# Designing a nanobody against a bacterial DUF3223 domain-containing protein

Target sequence: MARGRPVILKTRSFDKKGDASKYFAEMLNRYRPGETVSEEDALDLASLLERHPESVEKIGDGIHHFEVQAADYATQCFRVVRLDGTWDKFSYHTCISTEPALVD

Starting nanobody, numbered sequentially along the chain: QVQLQESGGGLVQAGGSLRLSCTTSGFTVSSYAMSWFRQAPGEEREFVGAIIVLGDRIDYADSVKGRFTISRDNAKNTFYLQMNSLKTEDTAVYYCAKARGFIAKPKEEYFDYWGQGTQVTVSS

A model of the two together, with the target as the first chain:
């Protein structure tokens, strides 16, 4: 059986993508729609969001905080709230599945 | 309670060096974007440099690139500006500032806490 690829964030590392998925799924499930993500969890989310293929657009001028919002089919997802007050949603699955460019 | 206090300013001749310190309390300095700004008399406050996004990128204003270096000491909760090859145009009050989050572009309005400032005077 092939080994899963590691996910290395600035704040923590995971041996394989499944471990990262479980971690962020559990994080998401600690919140209800409309709630603000804690400062501690936000460090992990900021590190994760940098992996997103649209990270430049989603981060914009910078990250104020993260929230959880309702999503389709009675689910929920993370939202990044930018420093200018605008926001966007993002998938932690997309962040995890995207391989970073060559990293030192 | 968030507090920032600059020190290390003074009078120096052109070509000289100074190191500014920003001692912080009430937050973990490594968890936020931190910036130096400066203001000369009669001018708007201008960006000098910042540590951006989890401390992995440092941006400088074009006017100071190659002469100024930003660093931080997380154990001491202290943020630094090393200024070398000083010019009379560098004369200003220098402020350290804490962002309200992680920044990718430095704009003055993204900083919610500011120090009192320290005067740097560069004589010819």
């Amino acid at each position: 059986m092939a080994r899963g690829r590691p996910v290395i964030l600035k704040t923590r590392s995971f041996d394989k993508k499944g471990d990262a998925s479980k971690y962020f799924a559990e994080m998401l499930n600690r919140y209800r729609p409309g709630e603000t993500v804690s400062e501690e969890d936000a460090l992990d989310l900021a590190s994760l969001l940098e992996r997103h293929p649209e990270s430049v657009e989603k981060i914009g001028d910078g990250i104020h905080h993260f929230e959880v919002q309702a999503a389709d089919y009675a689910t929920q997802c993370f939202r990044v709230v930018r420093l200018d007050g605008t926001w966007d949603k993002f998938s932690y699955h997309t962040c995890i599945s995207t391989e970073p460019a060559l990293v030192d | 309670q968030v507090q920032l206090q600059e020190s290390g300013g003074g009078l120096v001749q052109a070509g000289g060096s100074l190191r500014l310190s920003c001692t912080t309390s009430g937050f973990t300095v490594s968890s936020y974007a931190m910036s130096w700004f400066r203001q000369a008399p009669g001018e708007e406050r201008e960006f000098v440099g910042a540590i951006i996004v989890l401390g992995d990128r440092i941006d400088y204003a074009d006017s100071v690139k190659g002469r100024f270096t930003i660093s931080r000491d997380n154990a001491k909760n202290t943020f630094y500006l090393q200024m070398n090859s000083l010019k009379t145009e560098d004369t200003a009050v220098y402020y350290c500032a804490k962002a309200r989050g992680f920044i990718a572009k430095p704009k003055e309005e993204y900083f919610d806490y500011w120090g009192q400032g320290t005067q740097v005077t560069v004589s010819s």

All structures and binding outcomes here are computational predictions, not measurements.

## K105→H

In the binder's CDR3 loop, K105 rests against target D61, and their backbones share a hydrogen bond. Would you expect histidine to strengthen, weaken or preserve binding?

It weakens binding greatly, by this estimate, leaving no reliable pose. Histidine could make the same backbone bond, so lysine's charge or flexibility probably matters. The starting design remains the running best.

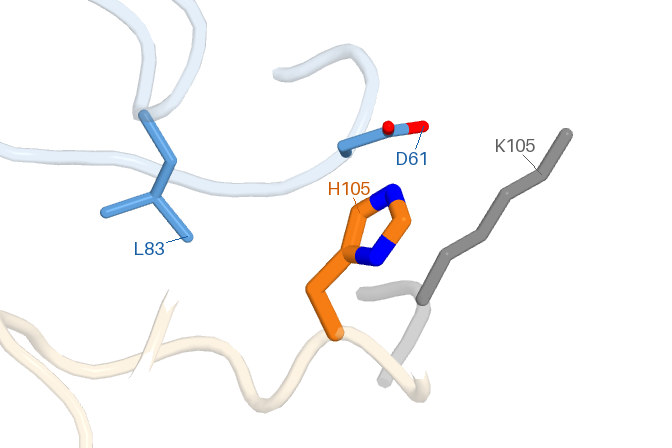
K105→H overlaid on the earlier pose near target D61 and L83, with the old side chain gray, the new one orange and target residues blue. Dashes in these pictures mark polar contacts in a single prediction; some don't hold up in repeat predictions, and the text doesn't count them.

## F102→S

F102, in CDR3, contacts target L43, A46 and I63 and forms a backbone hydrogen bond with I63. Does serine reduce affinity?

Yes, predicted affinity falls sharply, and the binder cannot be placed with confidence. A small polar side chain likely leaves this hydrophobic patch uncovered.

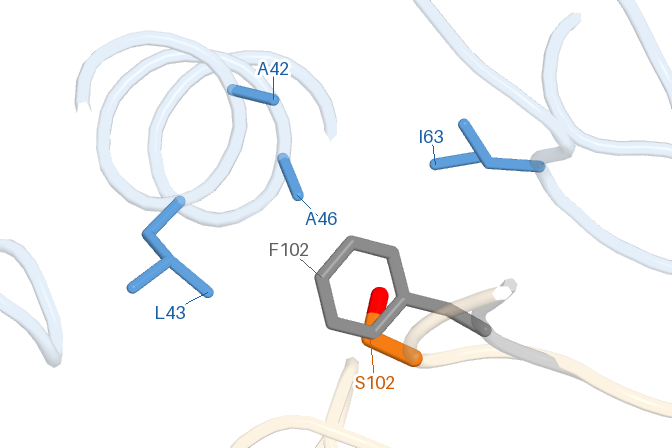
F102→S overlaid on the earlier pose, with target A42, L43, A46 and I63.

## L54→H

L54, in CDR2, only grazes target K10 and E50. What's the verdict on histidine here?

Unfavourable, with weaker predicted binding. The pose becomes uncertain, and leucine's faint contacts do not explain the loss.

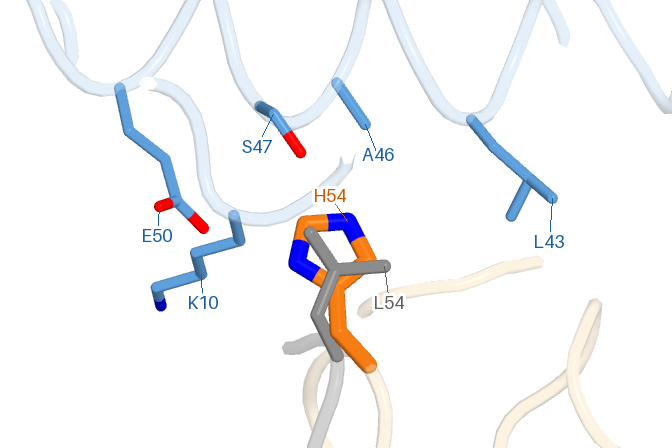
L54→H among target K10, L43, A46, S47 and E50.

## D56→L

D56, in CDR2, lies against target K10 and forms a salt bridge with it. Is leucine likely to strengthen, weaken or preserve binding?

It weakens binding, by this estimate, and no dependable pose emerges. Leucine cannot pair with the lysine's positive charge, a plausible cause.

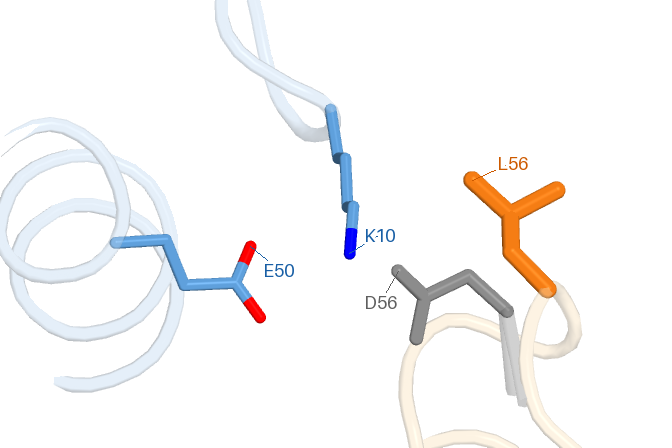
D56→L overlaid on the earlier pose, beside target K10 and E50.

## D56→T

Threonine puts a small polar group in place of the same aspartate, the partner of target K10. Does this reduce affinity?

Yes, predicted affinity decreases, again without a clear pose. A neutral hydroxyl seems a poor substitute for the negative charge.

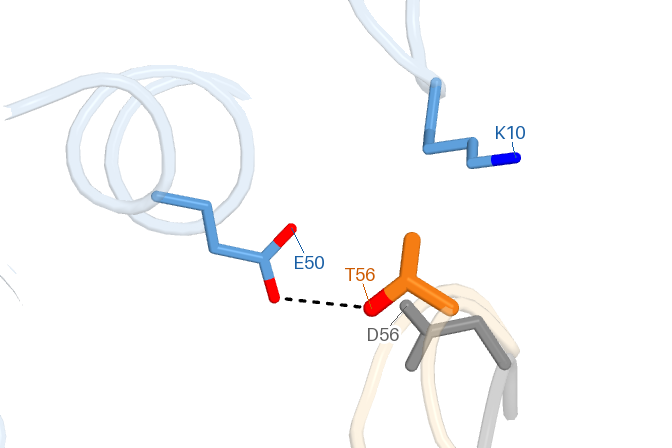
D56→T beside target K10 and E50.

## I103→Y/K105→R

In CDR3, I103 touches target L83, while K105 meets target D61. How does a design with tyrosine and arginine in their places fare?

Unfavourably: modelled binding weakens, and the new contacts are uncertain. Both side chains grow and may crowd the loop, but this design cannot separate their effects.

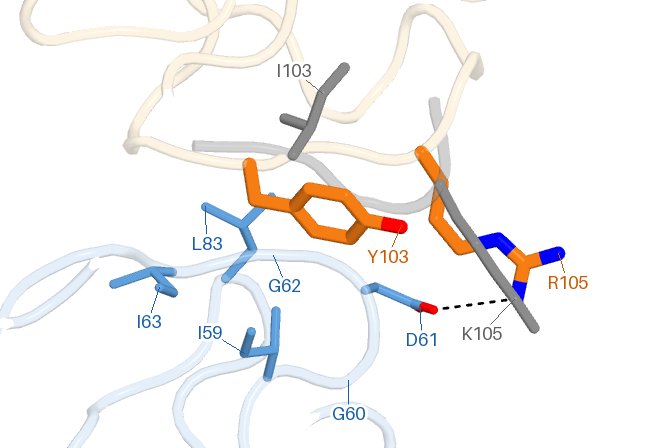
I103→Y/K105→R near target I59 through I63 and L83.

## K107→N

K107, in CDR3, forms a salt bridge with target D61. What is your estimate for asparagine: stronger, weaker or unchanged binding?

Much weaker, the prediction says, with no trustworthy pose. Asparagine is shorter and uncharged, so losing the salt bridge is the likely reason.

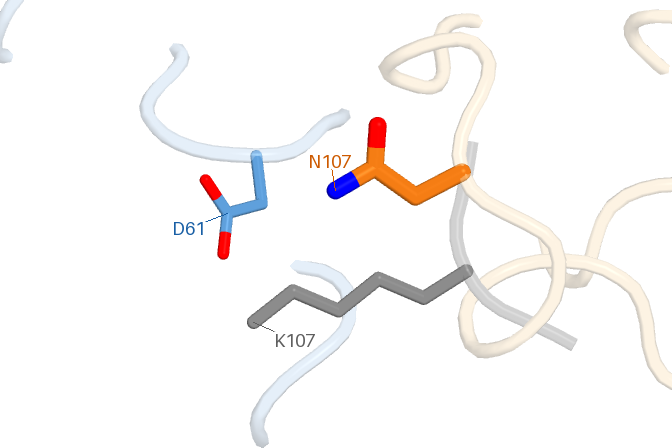
K107→N beside target D61.

## F102→E

Glutamate replaces the binder ring that covers target L43, A46 and I63. Does affinity drop?

Yes, predicted affinity drops steeply, and the binder's placement is unresolved. Burying a charge against nonpolar side chains is costly and probably explains the result.

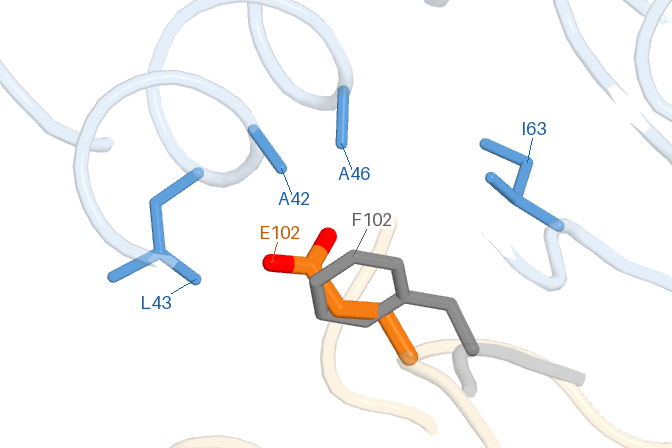
F102→E overlaid on the earlier pose, with target A42, L43, A46 and I63.

## S30→N/V53→W

S30, in CDR1, has no consistent target contact, and V53, in CDR2, just brushes target K10. What's the verdict on asparagine and tryptophan together?

Favourable: predicted binding improves, and both changes enter the running best. Binder W53 reaches target A46, E50, I59 and I63 and hydrogen-bonds to E50, while N30 makes no lasting contact. Tryptophan's broad ring and NH group plausibly suit this partly nonpolar, partly acidic surface, though neither change is tested alone.

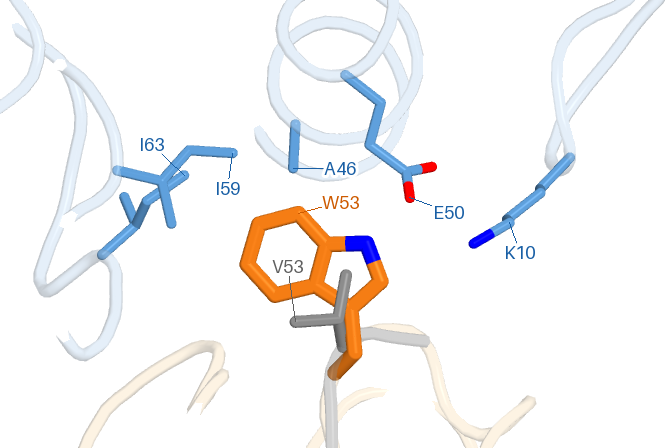
V53→W among target K10, A46, E50, I59 and I63.

## D56→E/F102→A

Binder D56 pairs with target K10, and F102 now touches target A42 as well as L43, A46 and I63. Do glutamate and alanine strengthen, weaken or preserve binding?

They weaken it greatly, by this estimate, and leave the pose in doubt. Removing the ring fits the earlier losses at 102, but the longer acid at 56 may also contribute.

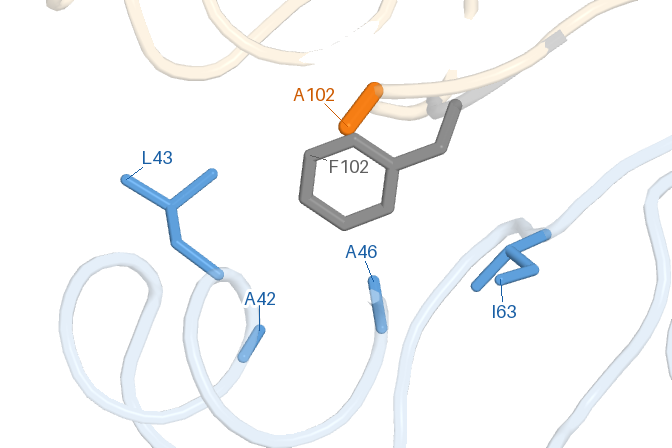
F102→A facing target A42, L43, A46 and I63.

## F102→W

Tryptophan enlarges the binder's aromatic side chain against target A42, L43, A46 and I63. Does it reduce affinity?

Yes, computed affinity decreases. W102 retains the other contacts, including the backbone bond to target I63, but loses A46. The patch seems to fit phenylalanine's shape better, and F102 stays.

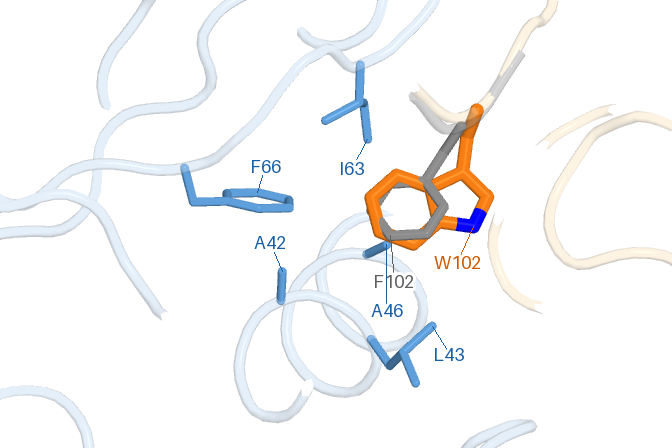
F102→W with target A42, L43, A46, I63 and F66.

## Y110→W

Y110, in CDR3, hydrogen-bonds to target D61 and sits against both D61 and L83. What's the verdict on tryptophan?

Neutral: predicted binding is about the same. W110 keeps those interactions and adds target D84. Binder I103 gains packing and a backbone bond with target I63. Meanwhile, binder W53 picks up target L43 but loses I59, I63 and its hydrogen bond to E50. Gains and losses may cancel, and the running best keeps Y110.

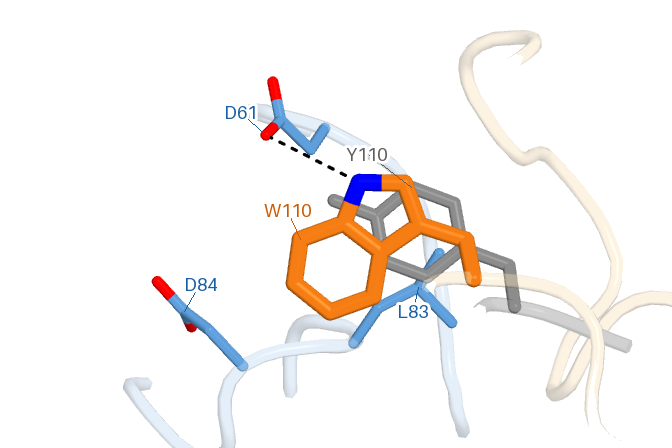
Y110→W near target D61, L83 and D84.

## I103→Y

Binder I103, which leans on target L83, now changes to tyrosine on its own. Would you expect stronger, weaker or similar binding?

Much weaker, by this estimate. Y103 trades target L83 for I59, G62 and a backbone bond with I63. The hydrogen bond to target E39 passes from binder Y32 to S31, and binder L54 shifts from target K10 and A46 to L43. These distant effects suggest that the bulky ring disturbs how the whole binder sits.

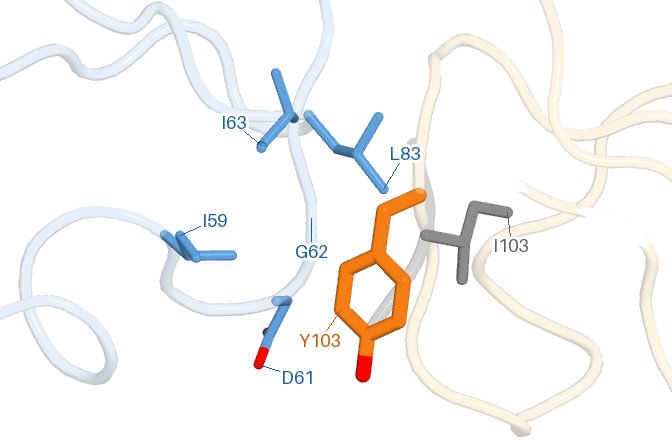
I103→Y among target I59, D61, G62, I63 and L83.

## W53→P

Binder W53 spans target A46, E50, I59 and I63, with a hydrogen bond to E50. Does proline lower affinity?

Yes, modelled affinity falls. P53 has no stable target contact, and binder D56 loses its salt bridge to target K10. Binder L54 exchanges target K10 and S47 for L43, while binder I103 gains interactions with target I63. These gains apparently cannot compensate, which supports a role for the ring at 53.

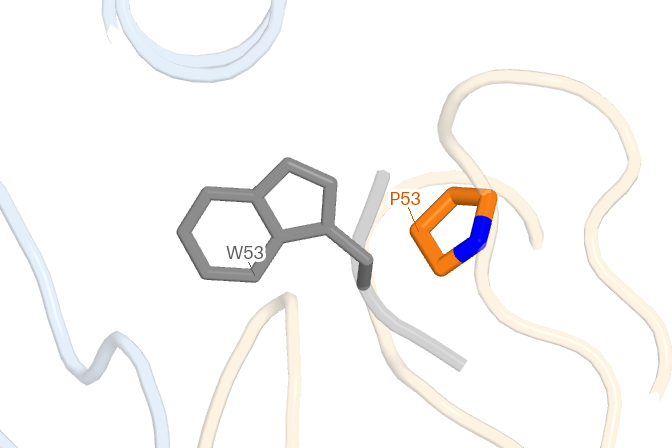
W53→P, with the old binder overlaid on the new pose.

## K107→H

Histidine replaces binder K107, a salt-bridge partner of target D61. How does this design fare?

Very unfavourably, with far weaker predicted binding and no reliable pose. Histidine is shorter and mostly uncharged at neutral pH, so, like asparagine, it probably cannot sustain the bridge.

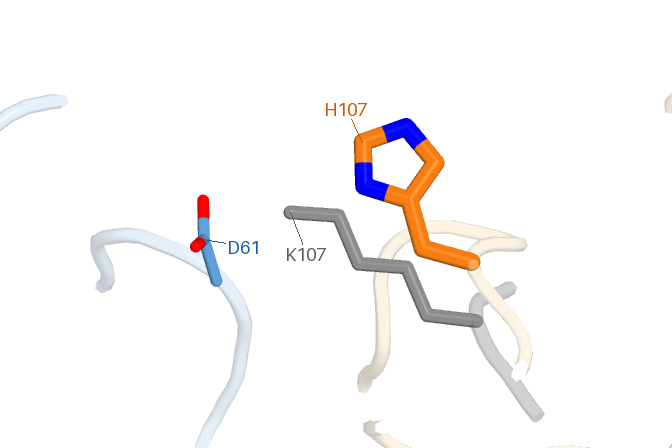
K107→H beside target D61.

## A104→R

A104, in CDR3, touches target D61 and hydrogen-bonds to it backbone to backbone. Does arginine strengthen, weaken or preserve binding?

It strengthens binding greatly, by this estimate, and joins the running best. R104 keeps both interactions and extends to target I59, although binder K105 gives up its packing and backbone bond with D61. The long side chain probably helps by covering more surface and bringing positive charge to an acidic region.

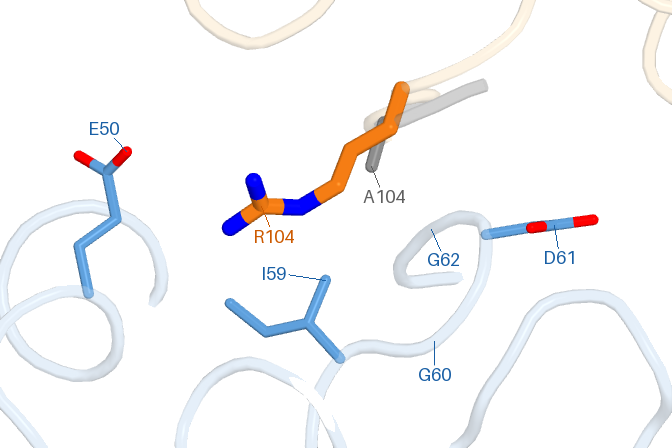
A104→R near target E50 and I59 through G62.

## K107→R

Arginine now takes the place of binder K107, which pairs with target D61. Does this reduce affinity?

No, predicted affinity holds about steady. R107 preserves the salt bridge, suggesting that a long, positively charged side chain is what counts here. The running best keeps K107.

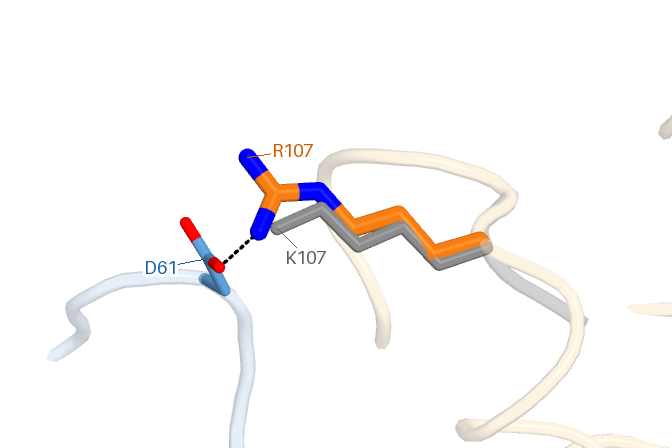
K107→R beside target D61.

## S30→N/V53→W/A104→R

The best design overall carries these three changes. Its predicted binding is far better than the starting nanobody's, with moderate confidence in the modelled interface.

Final sequence: QVQLQESGGGLVQAGGSLRLSCTTSGFTVNSYAMSWFRQAPGEEREFVGAIIWLGDRIDYADSVKGRFTISRDNAKNTFYLQMNSLKTEDTAVYYCAKARGFIRKPKEEYFDYWGQGTQVTVSS

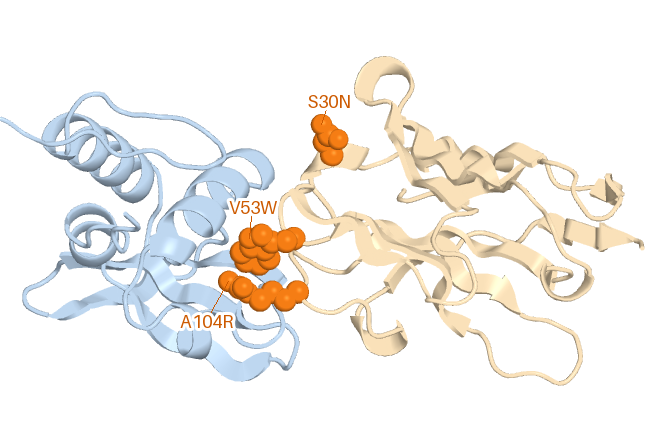
The final complex, with the target pale blue, the binder pale orange and the side chains that differ from the start as orange spheres.

The predictions favor a binder that covers the target's nonpolar surface with well-fitted side chains. Phenylalanine at 102 suits target A42, L43, A46 and I63, and isoleucine at 103 suits target L83. Tryptophan at 53, introduced alongside N30, covers target I59 and I63 while hydrogen-bonding to E50.

They also favor complementary charges. Around target D61, that means arginine at 104, lysine at 105 (a salt-bridge partner in the final model) and lysine or arginine at 107, supported by a hydrogen-bonding aromatic residue at 110. Aspartate at 56 matches target K10.

The changes to avoid, by these predictions, are small, charged or oversized side chains at 102, tyrosine at 103, proline at 53, histidine at 54 or 105, and loss of the charge at 56 or 107.